Substitutions in a nanobody against a clostridial nucleotidyltransferase domain

The surface this nanobody covered was a largely helical patch, mixing hydrophobic and polar side chains, on a nucleotidyltransferase domain-containing protein from Clostridia. All structures and all shifts in binding described here came from computation, and none was checked by experiment.

Target sequence: MALPYTLDQLQARLIPVFSRNRVRRATLFGSYSQGKATAQSDVDLLVDSGLHGLQFFGLLEDVCSSLECKVDLTDVKDVIPNSKIDQEIQRTGVLIYEQ

Starting nanobody: EVQLVESGGGLVQPGGSLRLSCAASDYTFSLYTIGWYRQAPGKGREFVAAISRGGITLYADSVKGRFTISRDNSKNTVYLQMNSLRAEDTAVYYCAATRSVREGWDYWGQGTQVTVSS

A model of the two together, with the target as the first chain:
């Protein structure tokens, strides 16, 4: 599969993972959401997972296994208000999955 | 079926180091996530560290900065480097394997004893 992924390709790979792990919402942000991704770009994802510790590790494991590129996965509980990541999510975020 | 054999345990002084190995005897070890658990006398098994098949790691808070998990798929082996050992680290250490952490651990080794004592 050629990188970067299209949005449809990302959703096709990720929706089964999010559903299986009972993720509530997932938002794509950064270069992929802006149509600026290259073959070297990370897939930046914000999730509302309700998962902690080993269970969140399992979600990350499943996401990374479903994609053939680098993934940055952040949970809503870990976003610091007004941080660089928060500002980027506010500016570029696109909802791609909701229960 | 995956068979796991732990090795590298022993008696060590506080502040010392040990490296544990978890070797798989069969099959496609590279397809498994490997975890380390430990069990002190009279206590339940406690999560220590995990490494995914892609190299993503997770550590219990009690061992962060002191323990390092790594894998060498060419040798079907996962290592746990334990530095700055403390008396509280005394336990039998078990490795475990699964294809998916979310579904639980499928295979367990027999354990190796680590004793930290002056």
């Amino acid at each position: 599969m050629a990188l970067p992924y299209t949005l449809d390709q990302l959703q096709a790979r990720l929706i089964p993972v999010f559903s299986r792990n009972r993720v509530r919402r997932a938002t794509l942000f950064g270069s992929y959401s802006q149509g600026k991704a290259t073959a070297q770009s990370d897939v930046d994802l914000l999730v509302d997972s309700g998962l902690h510790g080993l269970q969140f590790f399992g979600l990350l494991e499943d996401v990374c296994s479903s994609l053939e590129c680098k993934v940055d996965l952040t949970d809503v509980k870990d976003v610091i208000p007004n941080s660089k990541i928060d500002q980027e999510i506010q500016r570029t975020g696109v909802l791609i999955y909701e229960q | 079926e995956v068979q796991l054999v732990e090795s590298g345990g022993g008696l060590v002084q506080p502040g010392g180091s040990l490296r544990l190995s978890c070797a798989a005897s069969d099959y496609t070890f590279s397809l498994y996530t490997i975890g380390w658990y430990r069990q002190a006398p009279g206590k339940g098994r406690e999560f220590v560290a995990a490494i995914s098949r892609g190299g993503i790691t997770l550590y219990a808070d009690s061992v962060k900065g002191r323990f390092t998990i790594s894998r060498d798929n060419s040798k079907n082996t996962v290592y746990l480097q334990m530095n700055s050992l403390r008396a509280e680290d005394t336990a039998v250490y078990y490795c475990a394997a699964t294809r998916s952490v979310r579904e639980g651990w499928d295979y367990w080794g027999q354990g190796t004893q680590v004793t930290v004592s002056s």

Residues are numbered sequentially along each chain, not by an antibody scheme. At the start, the binder's Phe47, Ala50, Ile56, Leu58 and Val101 lay against the target's Leu54, Phe57 or both, while its Thr33 and Arg102 supplied hydrogen bonds. Every substitution was in the nanobody, and each mutant was compared with the parent sequence, meaning the best design up to that point.

The first mutant changed glycine 54 to tryptophan in CDR2, where the glycine had no stable contact with the target. It ranked higher and became the parent sequence. The new ring lay against the target's Cys64, Ser65 and Glu68, so the gain probably came from a broad, flat side chain covering surface that glycine could not reach.

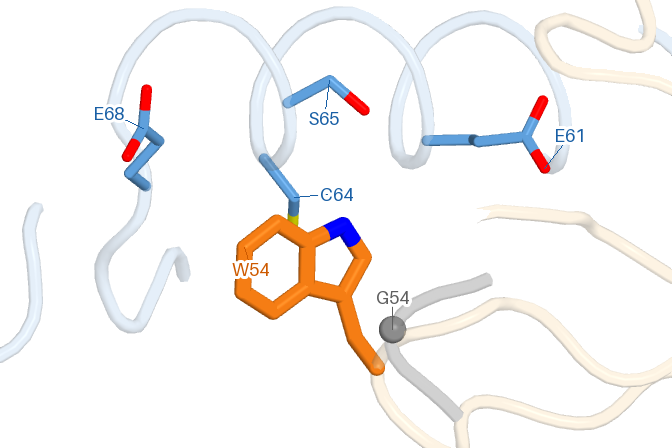
Glycine 54 to tryptophan, with the old residue in gray, the new one in orange and the target's Glu61, Cys64, Ser65 and Glu68 in blue. Here and below, any dashes link polar atoms that lie close in one sampled model; the discussion ignores those that don't recur across predictions.

The next mutant combined isoleucine 56 to asparagine with threonine 57 to isoleucine, both in CDR2. Ile56 had rested on the target's Phe57 and Leu60, while Thr57 only grazed Phe57. Computed binding went up, and both substitutions were kept. Asn56 held the old contacts and added a hydrogen bond to the backbone of the target's Val71, whereas Ile57 stayed peripheral. The binder's Trp54 also reached the target's Cys69 and Lys70, and its Arg102 formed a salt bridge with Asp62. Pairing an amide with exposed strand backbone plausibly helped, but neither substitution was tested alone.

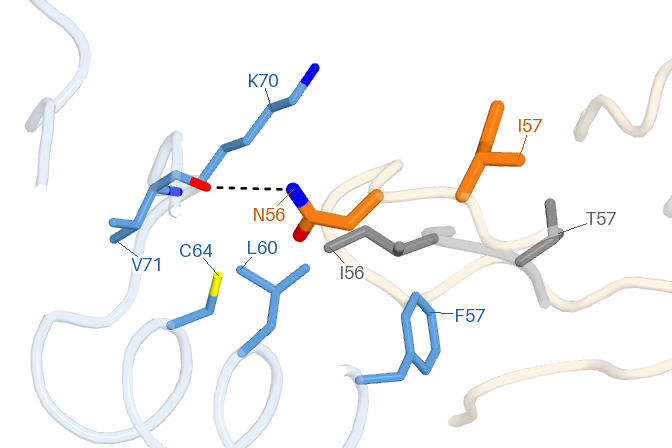
Isoleucine 56 to asparagine and threonine 57 to isoleucine, with the target's Phe57, Leu60, Cys64, Lys70 and Val71.

In CDR1, threonine 33 to tyrosine replaced a residue that hydrogen-bonded to the target's Glu61. The ranking was about the same, and the parent sequence stayed. Tyr33 lost that bond but leaned on the target's Phe57 and Glu61, and the binder's Ser100 picked up a hydrogen bond to Glu61. The exchanges may have cancelled out.

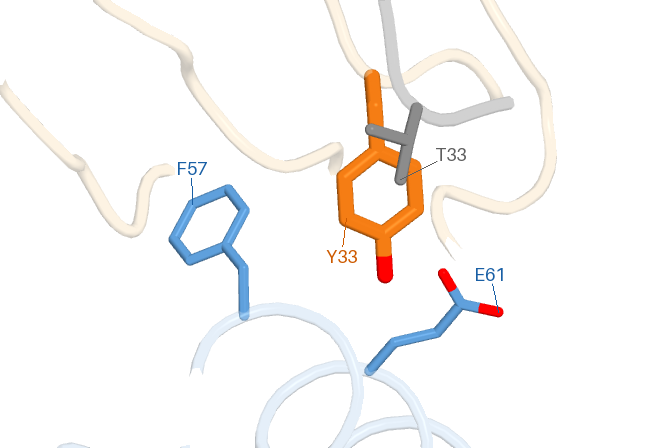
Threonine 33 to tyrosine, beside the target's Phe57 and Glu61.

Glycine 55 to tryptophan in CDR2 came together with serine 100 to lysine in CDR3. The old residues had only brushed the target's Lys70 and Glu61, respectively. Computed binding was essentially unchanged, and neither was kept. Trp55 remained marginal despite its size, and Lys100 sat near the target's similarly charged Arg20. The binder's Val101 gained packing, but its bond to the target's Val71 and salt bridge to Asp62 disappeared, perhaps leaving no net benefit.

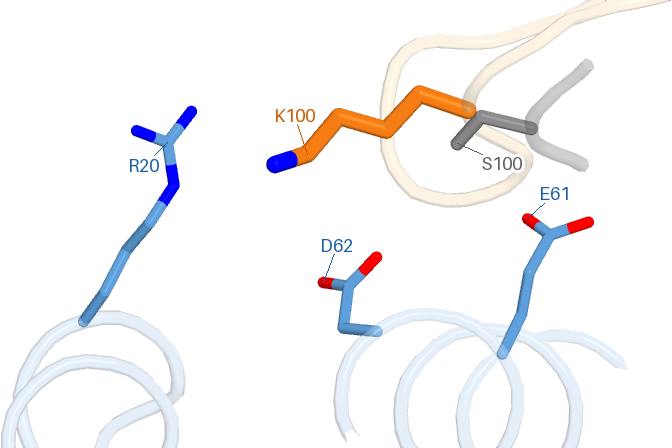
Serine 100 to lysine, with the target's Arg20, Glu61 and Asp62.

Another mutant paired threonine 33 to serine with tryptophan 54 to arginine. Thr33 had bonded to the target's Glu61, and Trp54 had covered Cys64, Ser65, Cys69 and Lys70. The result was a large predicted loss, and the pair was dropped. Ser33 preserved the hydrogen bond, but Arg54 contacted only Cys64, and the links to the target's Val71 and Asp62 were lost. Removal of the broad ring was the likelier cause, although this mutant could not separate the two substitutions.

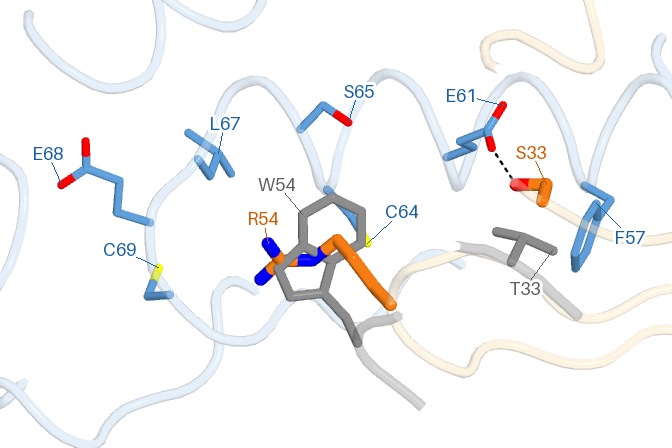
Tryptophan 54 to arginine and threonine 33 to serine, with target residues including Glu61, Cys64, Ser65 and Cys69.

Valine 101 to glutamate altered a CDR3 residue that sat against the target's Phe57 and Glu61 and bonded to Glu61 through its own backbone. This mutant ranked lower and was set aside. Glu101 still touched that helix, but it put a negative charge beside Glu61, and both the backbone bond and the one from the binder's Thr33 vanished. A polar group probably suited this spot poorly, with charge repulsion as a possible added cost.

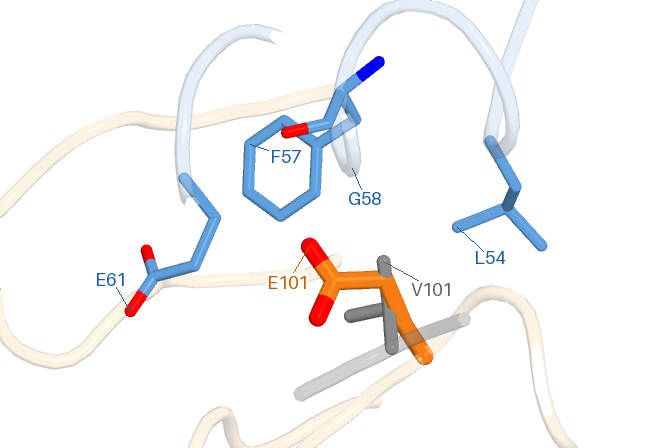
Valine 101 to glutamate, with the target's Leu54, Phe57, Gly58 and Glu61.

Serine 52 to valine changed a CDR2 residue lying against the target's Phe57. The predicted effect was positive, making this the new parent sequence. Val52 contacted the target's Leu60 and Glu61 as well as Phe57, while the binder's Val101 lost touch with Phe57. Removing a hydroxyl from these largely hydrophobic surroundings may have mattered as much as the added packing.

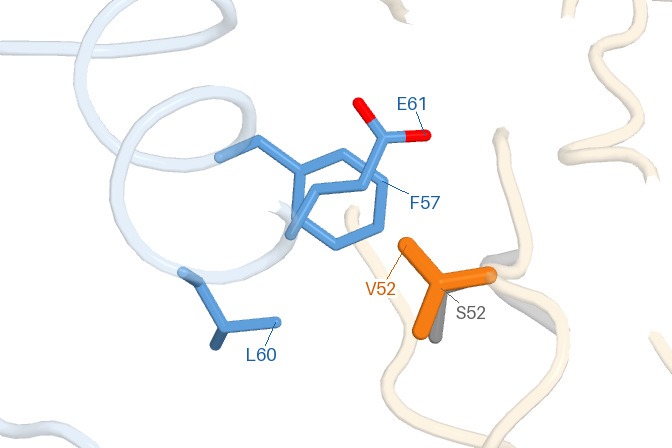
Serine 52 to valine, with the target's Phe57, Leu60 and Glu61.

Tryptophan 54 to threonine was then combined with valine 101 to asparagine. Trp54 had spanned the target's Cys64, Ser65, Glu68, Cys69 and Lys70, and Val101 had met Gly58 and Glu61. The mutant ranked far worse and was discarded. No reliable binding arrangement emerged, so there were no new contacts to interpret or to show which substitution was responsible.

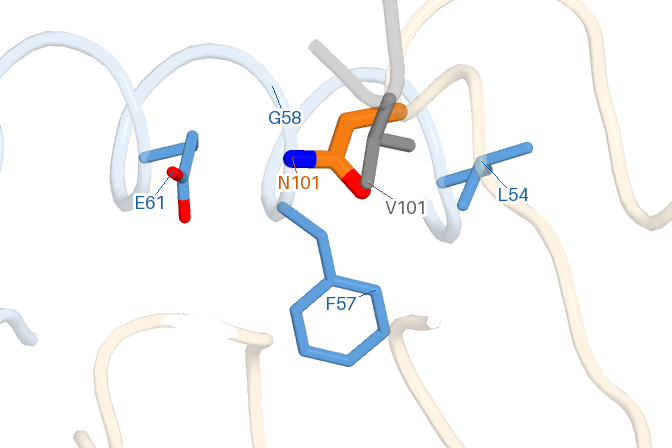
Valine 101 to asparagine, with the target's Leu54, Phe57, Gly58 and Glu61.

Tyrosine 32 to leucine involved a CDR1 residue with no persistent target contact. The predicted effect was neutral, and the parent sequence was retained. Leucine made no lasting contact either, which probably explained the indifference.

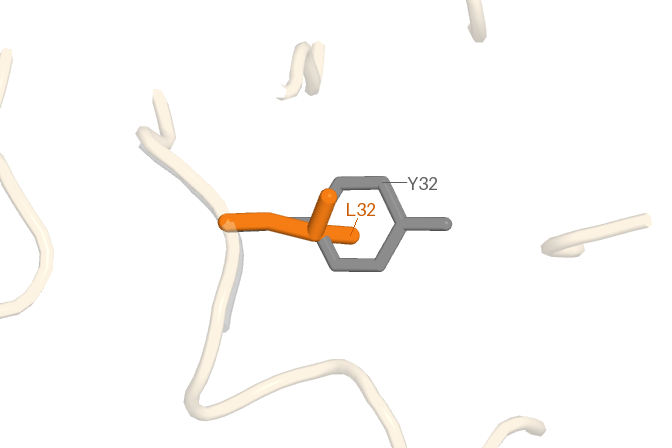
Tyrosine 32 to leucine, with no target residue near enough to draw.

Nearby, isoleucine 34 to leucine swapped another residue that did not engage the target. It ranked level with the parent sequence and was not adopted. Leu34 also stayed off the interface, and such a conservative exchange presumably disturbed little.

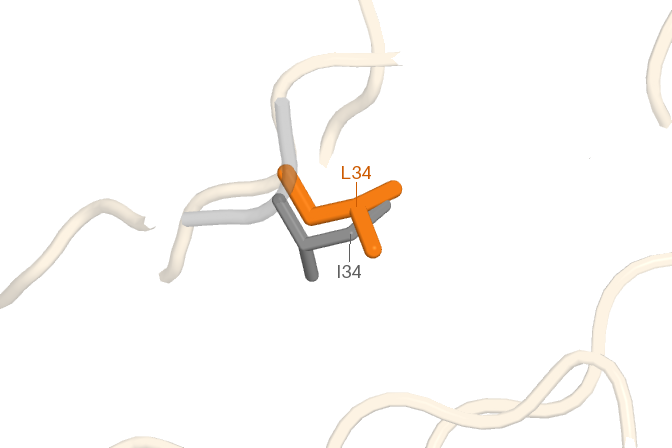
Isoleucine 34 to leucine, too far from the target for any of its residues to appear.

In CDR2, leucine 58 to aspartate replaced a side chain nestled against the target's Gly53, Leu54 and Phe57. Computed binding went down sharply, so leucine stayed. Asp58 touched only Phe57. It was probably too short to cover this hydrophobic patch, which also offered no partner for its charge.

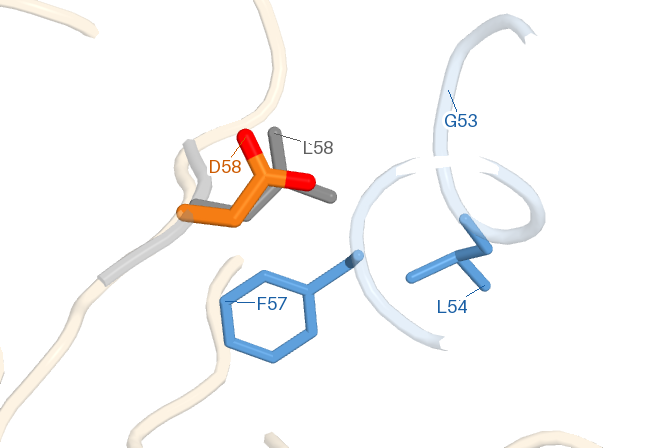
Leucine 58 to aspartate, with the target's Gly53, Leu54 and Phe57.

Serine 100 to lysine was next tried alone, at a position that only skimmed the target's Glu61. The ranking hardly moved, and the substitution was left out. Lys100 came loosely near the target's Glu61 and Asp62 without forming a salt bridge. Mere proximity to opposite charges apparently offered little.

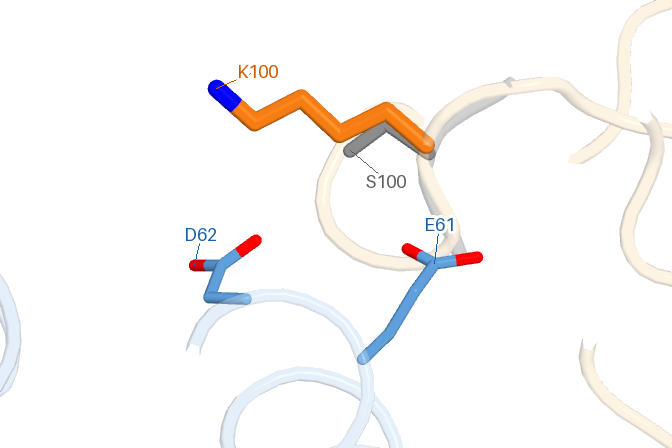
Serine 100 to lysine, near the target's Glu61 and Asp62.

Leucine 58 to phenylalanine returned to the residue covering the target's Gly53, Leu54 and Phe57. The predicted effect was negative, though milder than with aspartate, and the mutant was not kept. Phe58 touched the same residues, so the contacts did not explain the loss. A rigid ring may simply have fitted less well than branched leucine.

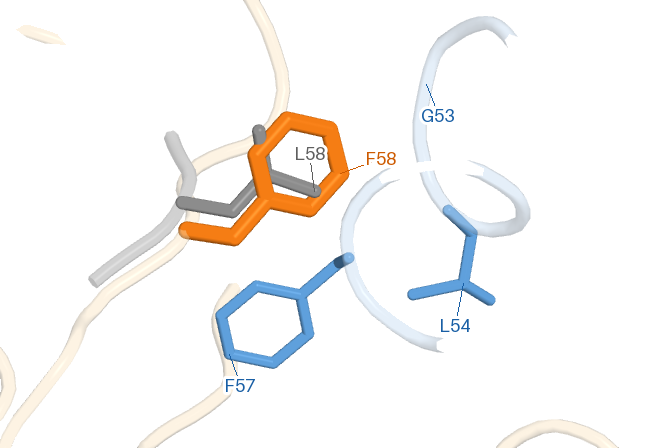
Leucine 58 to phenylalanine, with the target's Gly53, Leu54 and Phe57.

Valine 101 to asparagine was also made by itself. The valine had pressed against the target's Gly58 and Glu61, with a backbone hydrogen bond to the latter. This mutant ranked far lower and was rejected. Asn101 kept the backbone bond but lost the packing, suggesting that the nonpolar side chain mattered in its own right. Because neutral asparagine fared worse than glutamate had, charge repulsion alone could not explain this position's sensitivity.

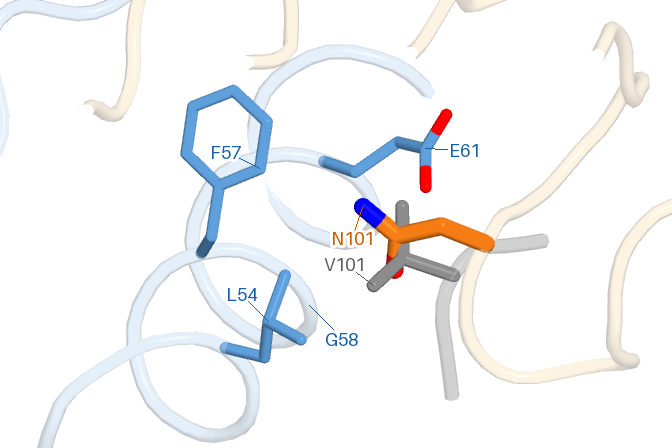
Valine 101 to asparagine as a single substitution, with the target's Leu54, Phe57, Gly58 and Glu61.

Leucine 58 to alanine shortened the side chain lying on the target's Gly53, Leu54 and Phe57. A large predicted loss followed, and the parent sequence stood. Like aspartate, alanine reached only Phe57. It carried no charge, so lost coverage of Gly53 and Leu54 was the simplest explanation for both results.

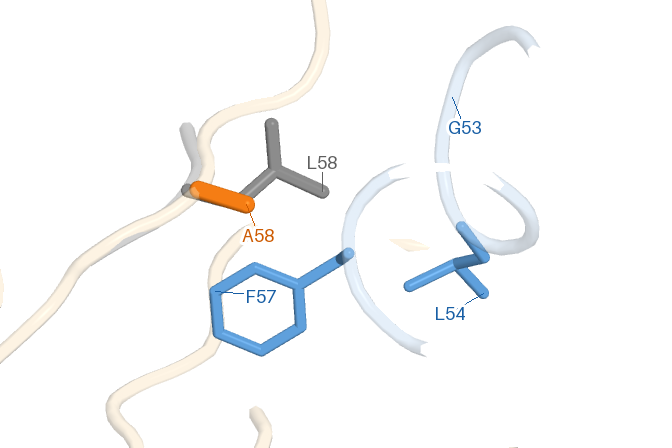
Leucine 58 to alanine, with the target's Gly53, Leu54 and Phe57.

In CDR3, arginine 102 to asparagine replaced a residue with a hydrogen bond to the target's Asn21 and a salt bridge to Asp62. Computed binding held roughly steady, and arginine was retained. Asn102 hydrogen-bonded to Asp62 and settled against the target's Gly58, which may have made up for the lost interactions.

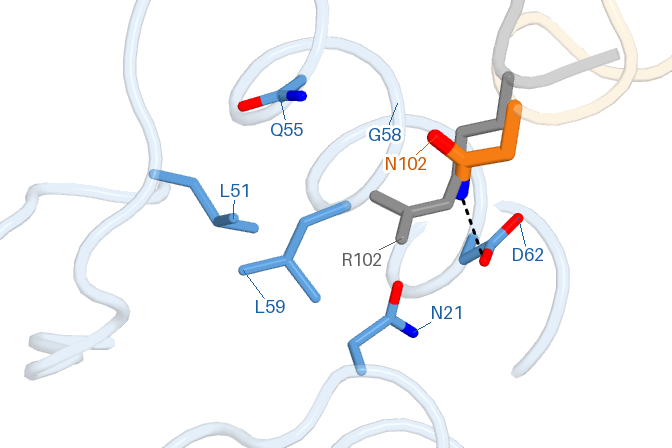
Arginine 102 to asparagine, with target residues including Asn21, Gln55, Gly58 and Asp62.

Valine 52 to glycine removed the side chain contacting the target's Phe57, Leu60 and Glu61. The mutant ranked about the same and did not displace the parent sequence. Gly52 scarcely met the target and the bond to Val71 was lost, but the binder's Thr33, Arg53 and Trp54 gained contacts with the target's Phe57, Glu61 and Ser65, respectively. Those may have compensated. The result also hinted that valine's advantage over serine was not just extra bulk.

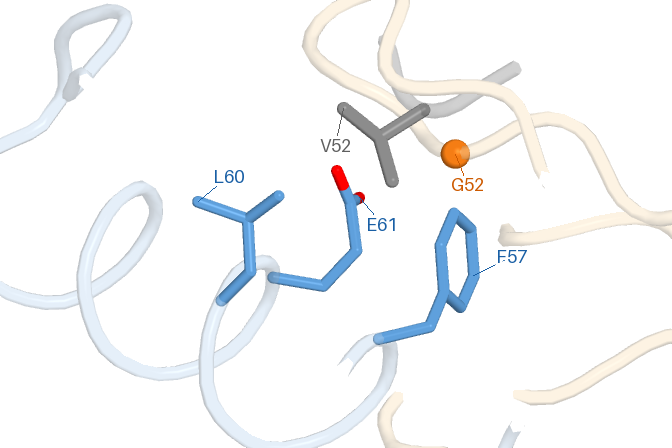
Valine 52 to glycine, with the target's Phe57, Leu60 and Glu61.

The best design overall carried serine 52 to valine, glycine 54 to tryptophan, isoleucine 56 to asparagine and threonine 57 to isoleucine, all in CDR2. It ranked far better than the starting nanobody, and its interface was predicted with confidence.

Final nanobody: EVQLVESGGGLVQPGGSLRLSCAASDYTFSLYTIGWYRQAPGKGREFVAAIVRWGNILYADSVKGRFTISRDNSKNTVYLQMNSLRAEDTAVYYCAATRSVREGWDYWGQGTQVTVSS

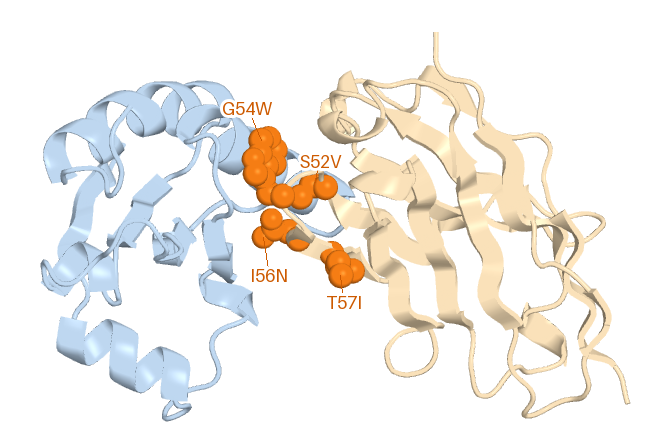
The whole final complex, with the target in pale blue, the binder in pale orange and the side chains that differ from the start as orange spheres.

For this target, the predictions favored close nonpolar coverage of the helix running from Leu54 to Ser65. The clearest preferences in the binder were leucine at 58 over the target's Gly53, Leu54 and Phe57, valine at 101 against Gly58 and Glu61, and tryptophan at 54 across Cys64, Ser65 and the following loop. Binder position 52 did better with valine than serine, though glycine was tolerated. Asparagine at binder position 56 offered a bond to the target's Val71 backbone, but its benefit was seen only together with isoleucine at 57.

The binder's polar contacts from positions 33 and 102 were more interchangeable, and the substitutions tried at 32, 34, 55 and 100 brought no predicted gain. The predictions argued against a short or aromatic side chain at binder position 58, a polar or acidic one at 101 and, on the weaker evidence of paired substitutions, giving up the tryptophan at 54.